A tryptophan set in a loop, just after a pair of serines, is the landmark of this site on the target, a YbjN domain-containing protein from Candidatus Phosphoribacter hodrii. The binder is a 63-residue minibinder. All structures and effects described here are computed predictions, judged at the interface, and none is measured.

Target sequence: MGFFNNAKLEPTPELAPLTKERIKATLEASSWSYHVDSDGDIGSGWDHGVIWFFTYGNQAEILQVRGIWDGKLSPDDLPQALDVVNEWNCDRLFPKVYARINDEGQLRVISEHTLDYEHGLTDEQLNLHVNTGIATSCQLWERLNEAFPEAAAAAAAE

Starting binder: MKSEEDKRNLRRLRRAIEDGDDEEIREVLEYFGLDPEIAAELARRFGLTPEEFIDLKLRQRSN

This is the structural model for those sequences.
Amino acid sequence: MGFFNNAKLEPTPELAPLTKERIKATLEASSWSYHVDSDGDIGSGWDHGVIWFFTYGNQAEILQVRGIWDGKLSPDDLPQALDVVNEWNCDRLFPKVYARINDEGQLRVISEHTLDYEHGLTDEQLNLHVNTGIATSCQLWERLNEAFPEAAAAAAAE
Amino acid sequence: MKSEEDKRNLRRLRRAIEDGDDEEIREVLEYFGLDPEIAAELARRFGLTPEEFIDLKLRQRSN
């Protein structure tokens, strides 16, 4: 109990385990469209990328909102991509961003907003995590489109 | 695609922003199914404007 305890005695929001059902309910409450693939993974499509809502850990207690930018870069773009990604990570709290060459030889930019809910979370915490992951991934993609306008244009034409 | 009602609500938003009418901005966000409290948090923390939040809703691939 703090010295400045407020007279407002409201019920404490209940902590509950993270579940895929709660993630879907949160997306529905915000009116975000989503799909569930054959592996049970929750995904959603956006103008400039795709967002996945993964759970990890022995009790599925870790939520990761993963963004995949639609741009497909050449390995030759790696120095510029690393500069953009590093600048973002220096200047922004969220999301974590990295660039990686995939098995098809394309350089892709990936974002991740990941938190551990070993002790559960409120609906308010889940709502904020989901929407923060969506919003900051979309802000990142606008920056990437500016840095790589030819890749952005090629992705939009697909 | 934007309905006539969507277009009316976007005009409401533009006017509400010009007027600084926060209650009206909240009503437009609710029309688009977006949580005004989350919008306020995203604006404060990340500079995401109400227009940008609504734009995310309209640009999601669900056509």

Each trial is compared with the template, the best design up to that point. Swapped residues always belong to the binder, and the residues they touch belong to the target.

## Trial 1: Leu34, Leu42 and Ser62

Isoleucine goes in place of Leu34, phenylalanine in place of Leu42 and alanine in place of Ser62. The starting design has no reliable placement on the target, so their contacts are unknown. The variant ranks lower. It too lacks a dependable pose, leaving no structural explanation.

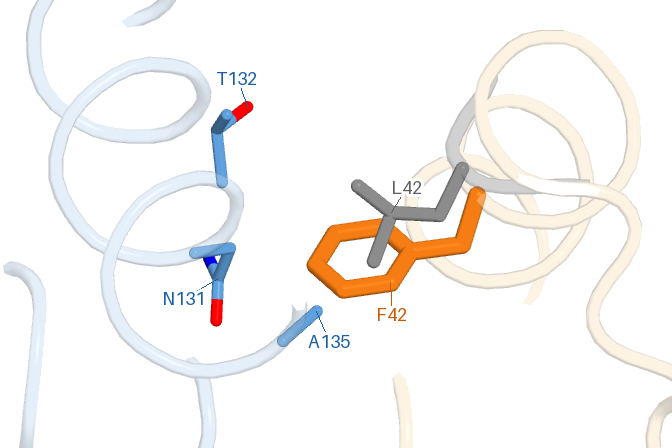
Phenylalanine in place of Leu42 near target Asn131, Thr132 and Ala135, with the old side chain gray, the new one orange and target residues blue. Throughout, dashed lines are the polar contacts of just the one model drawn; some don't hold up in repeat predictions, and the text doesn't count them.

## Trial 2: Leu48

Glutamine in place of Leu48 makes a binder loop more polar, again with no known contacts to go on. Predicted binding is weaker. The pose remains uncertain, so the cause is unclear.

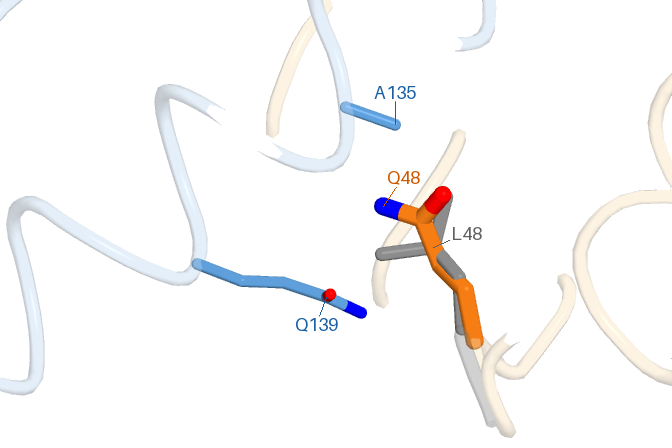
Glutamine in place of Leu48, with target Ala135 and Gln139.

## Trial 3: Leu56

Next comes tyrosine in place of Leu56, in the binder's fourth helix, whose partners are still undefined. The design ranks higher and becomes the template. A credible pose emerges, with the ring against Ala135, Cys138, Gln139 and Glu142 on a target helix, and a hydrogen bond to Glu142. Tyrosine probably suits this patch because it covers the small side chains while offering a polar group to the acid.

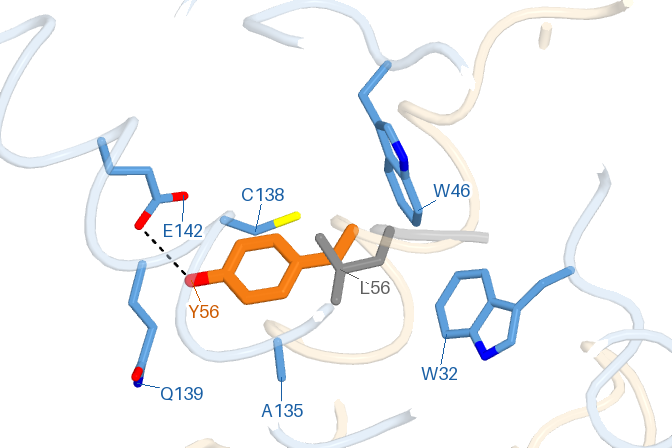
Tyrosine in place of Leu56, with target Ala135, Cys138, Gln139 and Glu142.

## Trial 4: Leu34, Arg45 and Gln60

This trial puts tryptophan in place of Leu34, valine in place of Arg45 and histidine in place of Gln60. Leu34 rests on target Trp32, and Arg45 grazes Phe94 and Leu128. Gln60 lies against Trp32, Ser33 and Trp46, hydrogen-bonding to the Ser33 backbone. Predicted binding is much weaker, and the pose becomes unreliable. Disturbing both neighbours of Trp32 may be costly, though no swap can be singled out.

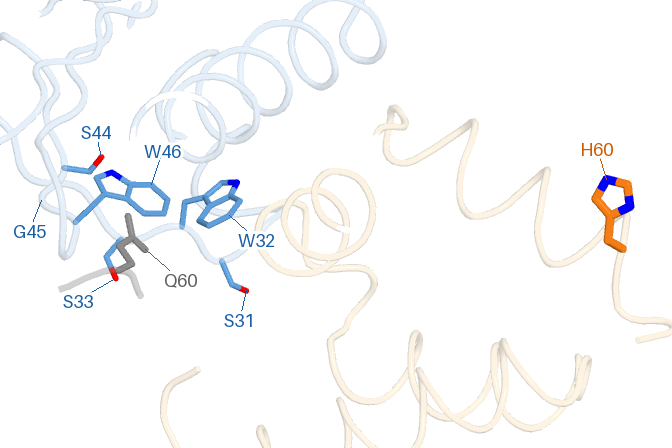
Histidine in place of Gln60, with target Trp32, Ser33 and Trp46.

## Trial 5: Phe46

Aspartate goes in place of Phe46, which sits in the binder's third helix and presses on target Phe94, Thr132 and Thr136. The variant ranks far lower, with no trustworthy placement. In this template, the interface apparently cannot make up for trading that ring for a short, charged group.

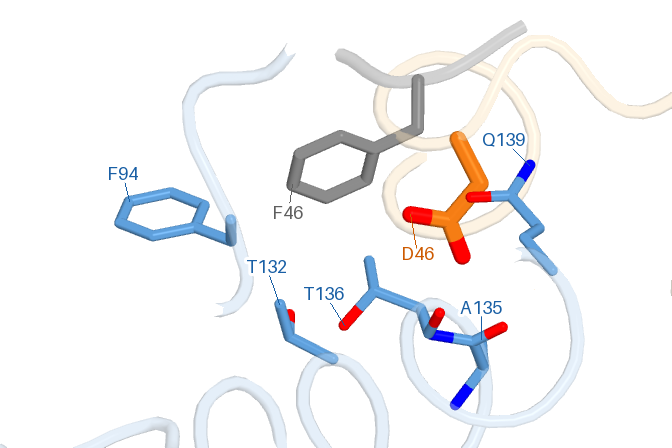
Aspartate in place of Phe46, with target Phe94, Thr132 and Thr136.

## Trial 6: Ile38, Phe46 and Phe53

Here we have leucine in place of Ile38, tyrosine in place of Phe46 and aspartate in place of Phe53. Ile38 meets target Asn127, Leu128 and Asn131, Phe46 covers Phe94 and the nearby threonines, and Phe53 leans on Trp32. The ranking falls sharply and the model no longer settles on a pose. A carboxylate against Trp32 is a plausible culprit, but it is not tested alone.

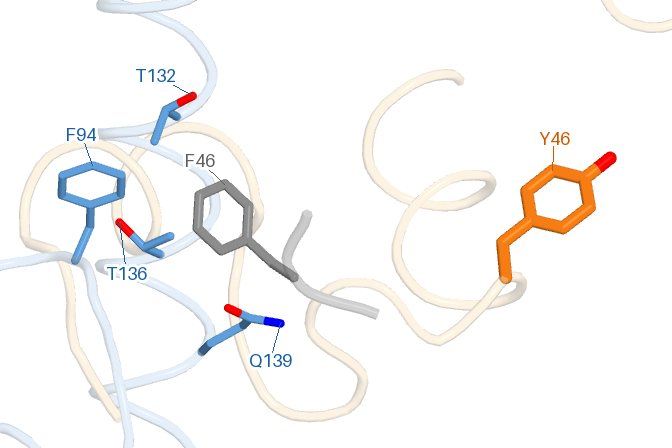
Tyrosine in place of Phe46, with target Phe94, Thr132 and Thr136.

## Trial 7: Ala43 and Leu48

The swaps are glycine in place of Ala43, which has no consistent partner, and isoleucine in place of Leu48, which touches target Gln139. Predicted binding is stronger, and both enter the template.

Gly43 makes no lasting contact, while Ile48 reaches Ala135 as well as Gln139. Binder Leu42 and Phe53 also close on Ala135, and binder Arg59 meets His48, although binder Tyr56 lets go of Gln139 and Glu142. The pair seems to reseat the binder more snugly around the small alanine.

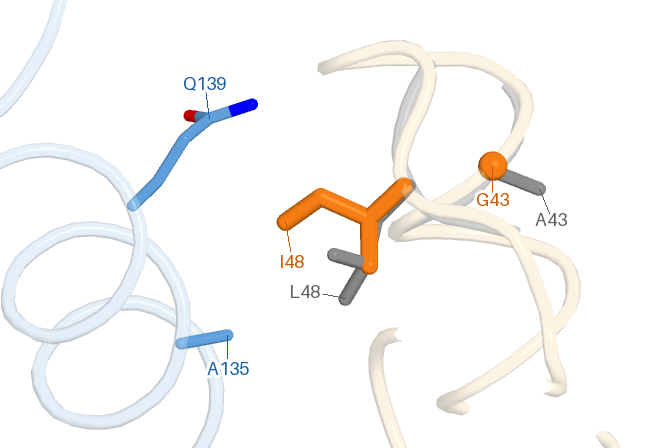
Isoleucine in place of Leu48 and glycine in place of Ala43, with target Ala135 and Gln139.

## Trial 8: Leu42

Phenylalanine in place of Leu42 is now tried alone, where the leucine sits against target Thr132 and Ala135. Predicted binding is far weaker, and no reliable pose remains. The space between the helices probably fits a leucine but not a larger, rigid ring.

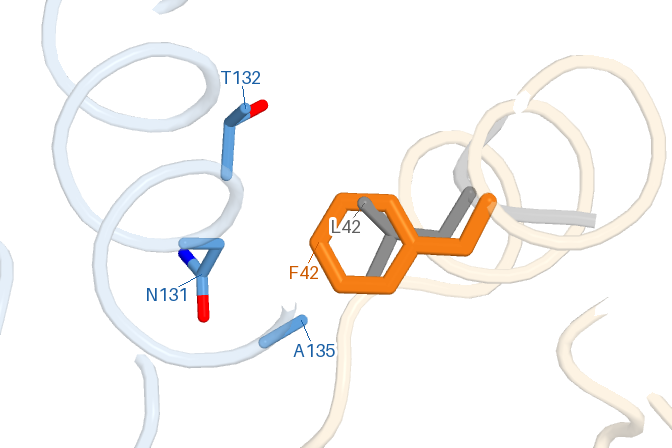
Phenylalanine in place of Leu42, with target Asn131, Thr132 and Ala135.

## Trial 9: Leu42, Phe46 and Lys57

Asparagine goes in place of Leu42, isoleucine in place of Phe46 and serine in place of Lys57. The first two old residues share target Thr132, with Leu42 also on Ala135 and Phe46 on Phe94 and Thr136. Lys57 lies along Ser31 and Trp32 and hydrogen-bonds to the backbone of Ser30 and Ser31. This design ranks much lower and cannot be placed with confidence. It may lose its grip on both helix and loop, as serine is too short to stand in for lysine.

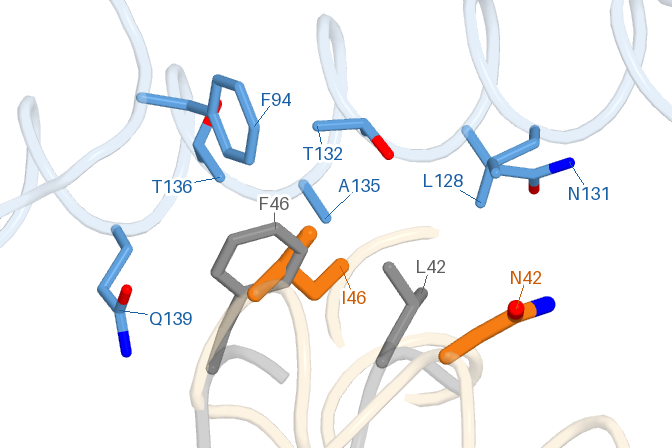
Isoleucine in place of Phe46 and asparagine in place of Leu42, with target Phe94, Thr132, Ala135 and Thr136.

## Trial 10: Arg61

Glutamine goes in place of Arg61, near the binder's end. The arginine pairs backbone to backbone with target Gly45, lies on Trp46, hydrogen-bonds to its backbone and forms a salt bridge with Asp70. The ranking is essentially unchanged, and the template keeps arginine. Glutamine preserves the hydrogen bonds and the Trp46 contact and adds packing on Gly45, so the lost salt bridge appears dispensable.

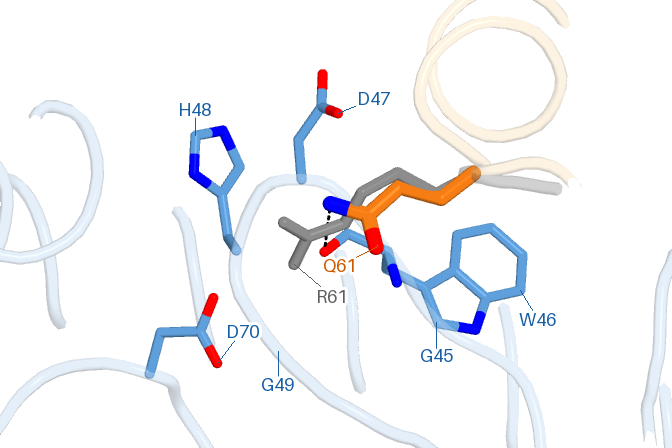
Glutamine in place of Arg61, with target Gly45, Trp46 and Asp70.

## Trial 11: Lys57, Arg59 and Gln60

This variant has phenylalanine in place of Lys57, alanine in place of Arg59 and serine in place of Gln60. Lys57 and Gln60 hold the target's Trp32 loop. Arg59 makes a backbone hydrogen bond with Asp47, touches His48 and forms a salt bridge with Glu142. Predicted binding is a great deal weaker, with the pose in doubt. Removing these long polar side chains together probably strips away too much, though their separate shares are unknown.

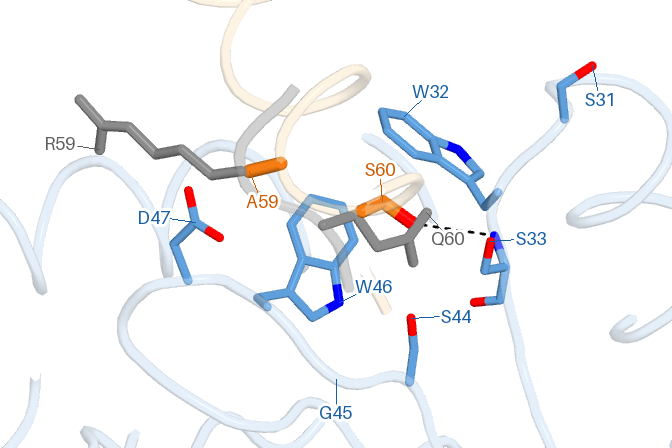
Serine in place of Gln60 and alanine in place of Arg59, with target Trp32, Ser33, Trp46 and Asp47.

## Trial 12: Ile38 and Glu41

In the third helix, histidine goes in place of Ile38 and leucine in place of Glu41. Ile38 nestles among target Asn127, Leu128 and Asn131, whereas Glu41 only brushes Leu128. The design ranks far lower and has no dependable placement. A polar ring may fit poorly where isoleucine sat, but the leucine could contribute too.

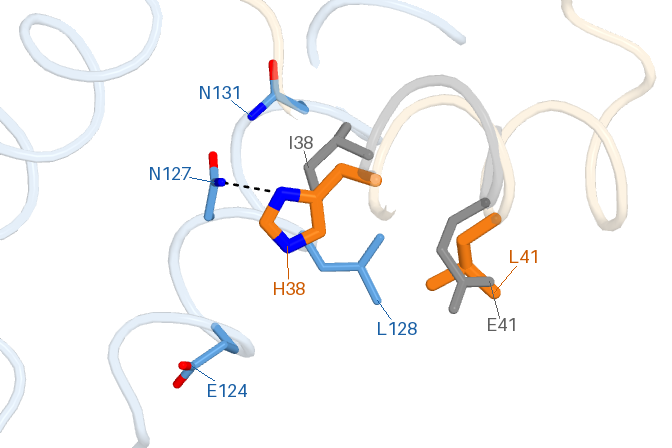
Histidine in place of Ile38 and leucine in place of Glu41, with target Asn127, Leu128 and Asn131.

## Trial 13: Gln60

The only swap is arginine in place of Gln60, the residue lying against target Trp32 and Trp46 and bonded to the Ser33 backbone. Predicted binding becomes much weaker, and the pose is lost. This niche seems to need glutamine's particular reach and neutral amide, which would also fit the earlier variants carrying histidine or serine.

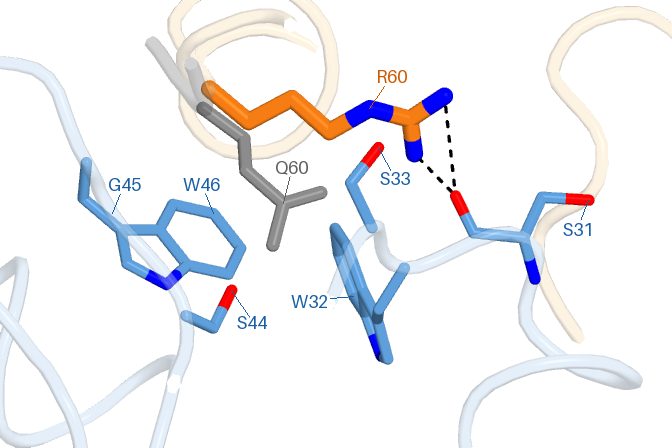
Arginine in place of Gln60, with target Trp32, Ser33 and Trp46.

## Trial 14: Gly33 and Tyr56

Lysine goes in place of both Gly33 and Tyr56. The glycine skims target Ala29, Ser30 and Ser31, and the tyrosine covers Ala135 and Cys138. The result ranks much lower, without a convincing pose. Lysine could crowd the target loop at the first position or cover the helix poorly at the second, and the trial cannot separate the two.

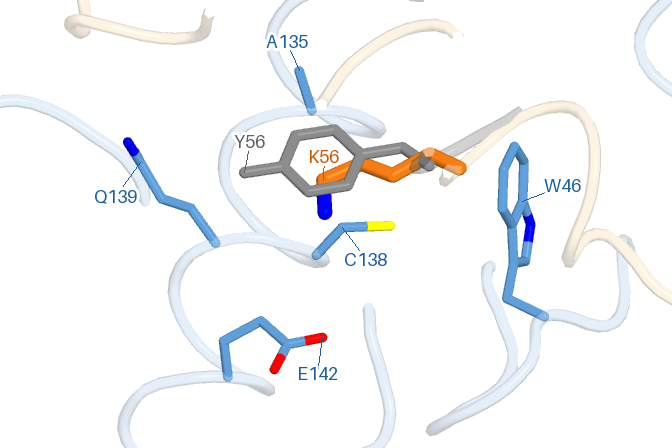
Lysine in place of Tyr56, with target Ala135, Cys138 and Glu142.

## Trial 15: Phe46

Aspartate in place of Phe46 returns, now on a template carrying Gly43 and Ile48. The ring contacts target Phe94, Thr132 and Thr136, and its backbone hydrogen-bonds to Gln139. Predicted binding is far stronger, and this becomes the template.

Asp46 keeps the Thr136 contact and the backbone bond. Binder Arg45 now lies on Leu93 and Phe94 and hydrogen-bonds to Thr132, apparently taking over from the ring. Binder Asp35 loses its bond to Asn127, and binder Leu42 and Arg59 lose their packing on Thr132 and Glu142 respectively. Since the same swap ranks far lower in trial 5, the reseating in trial 7 may be what allows this handover.

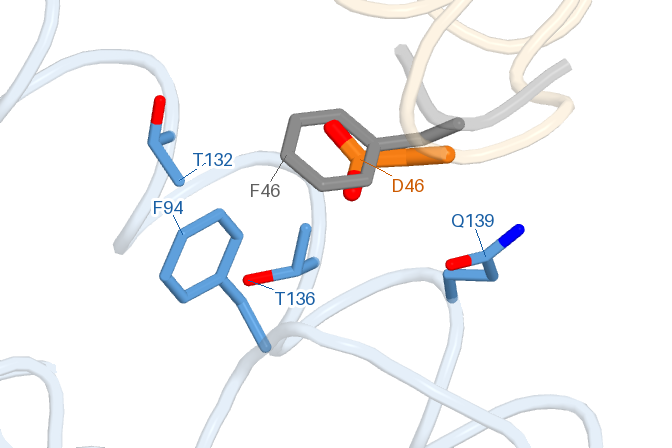
Aspartate in place of Phe46, with target Phe94, Thr132, Thr136 and Gln139.

## Trial 16: Asp19, Glu52 and Ile54

The swaps are glutamate in place of Asp19, glutamine in place of Glu52 and valine in place of Ile54, none of which has a regular partner on the target. The design ranks higher, and all three carry forward.

Of the new residues only Gln52 reaches the target, just grazing Glu142. Binder Tyr56 regains its packing and hydrogen bond there, while binder Asn63 leaves target Tyr34. Removing a negative charge near Glu142 may help, though that swap is not isolated.

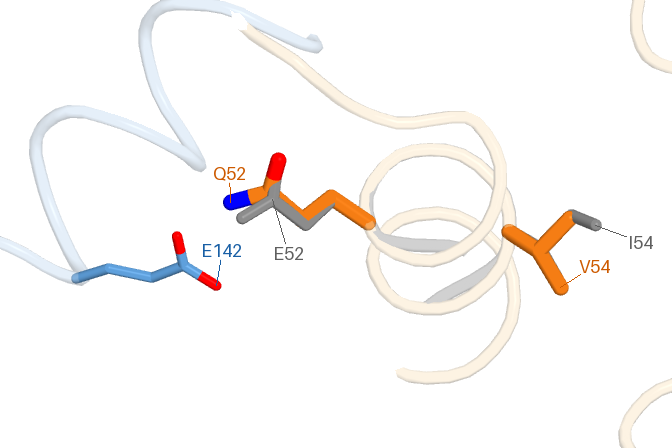
Glutamine in place of Glu52 and valine in place of Ile54, with target Glu142.

## Trial 17: Leu42 and Arg59

Tyrosine goes in place of Leu42, which rests on target Ala135, and asparagine in place of Arg59, which now holds Asp47 through both a backbone hydrogen bond and a salt bridge. The ranking drops steeply and the placement turns uncertain. Crowding at position 42 would echo trial 8, but the missing positive charge may also matter.

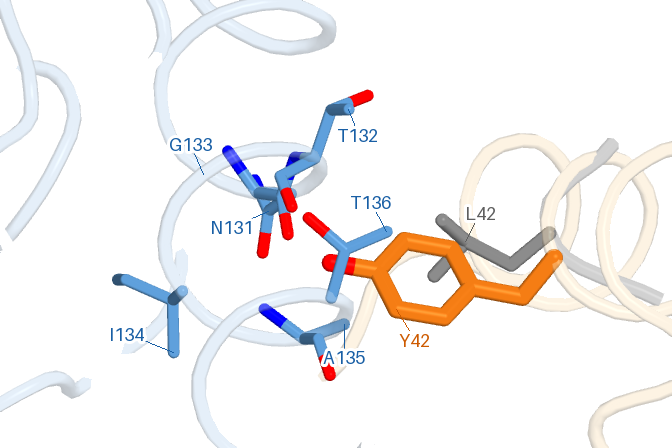
Tyrosine in place of Leu42, with target Asn131, Thr132 and Ala135.

## Trial 18: Leu34

Phenylalanine goes in place of Leu34, the binder loop residue leaning on target Trp32. Predicted binding is weaker, so leucine stays. The ring still meets Trp32, but binder Leu42 slides from Ala135 to Thr132, binder Arg45 stops packing on Thr132, and binder Asn63 returns to target Tyr34. The extra bulk probably nudges the third helix out of position.

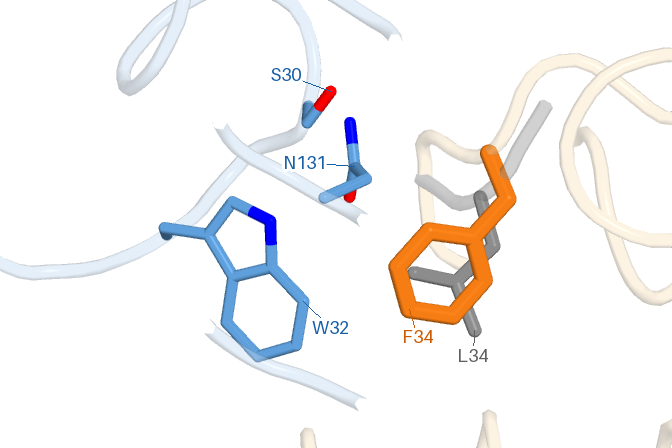
Phenylalanine in place of Leu34, with target Ser30, Trp32 and Asn131.

## The design and its target

The best design is that of trial 16, which ranks far above the start and has a confidently predicted interface. It carries the swaps to Glu19, Gly43, Asp46, Ile48, Gln52, Val54 and Tyr56.

Final binder: MKSEEDKRNLRRLRRAIEEGDDEEIREVLEYFGLDPEIAAELGRRDGITPEQFVDYKLRQRSN

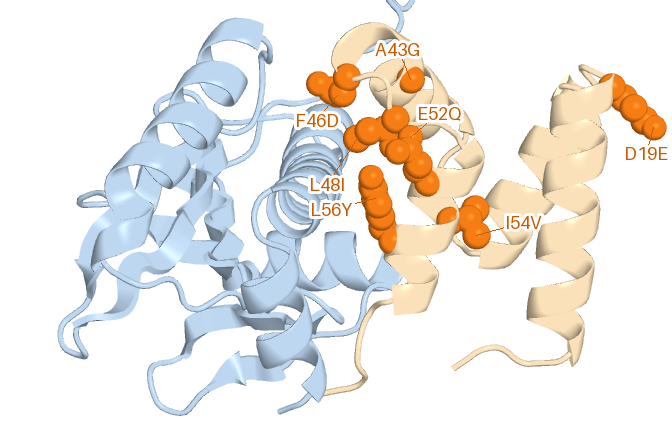
The whole final complex, with the target pale blue, the binder pale orange and side chains that differ from the start as orange spheres.

Along the target helix, the predictions favor close nonpolar packing. Binder Leu42, Ile48 and Phe53 gather around Ala135, Ile38 covers Leu128, and Tyr56 adds a ring with a hydrogen bond to Glu142. A small aspartate at binder position 46, with Arg45 covering target Leu93 and Phe94, is favored only on the template with Gly43 and Ile48.

Around target Trp32 and Trp46, they favor leucine at binder position 34 and long polar side chains that reach the target backbone: Lys57 and, most clearly, Gln60. Binder Arg59 pairs with target Asp47, while position 61 accepts either arginine or glutamine.

The predictions argue against aromatic bulk at binder positions 34 and 42 and against replacing Gln60. Acids near target Glu124 and Glu142 also deserve caution: binder Glu37 and Asp55 remain close to those like charges, although no trial tests whether they cost anything.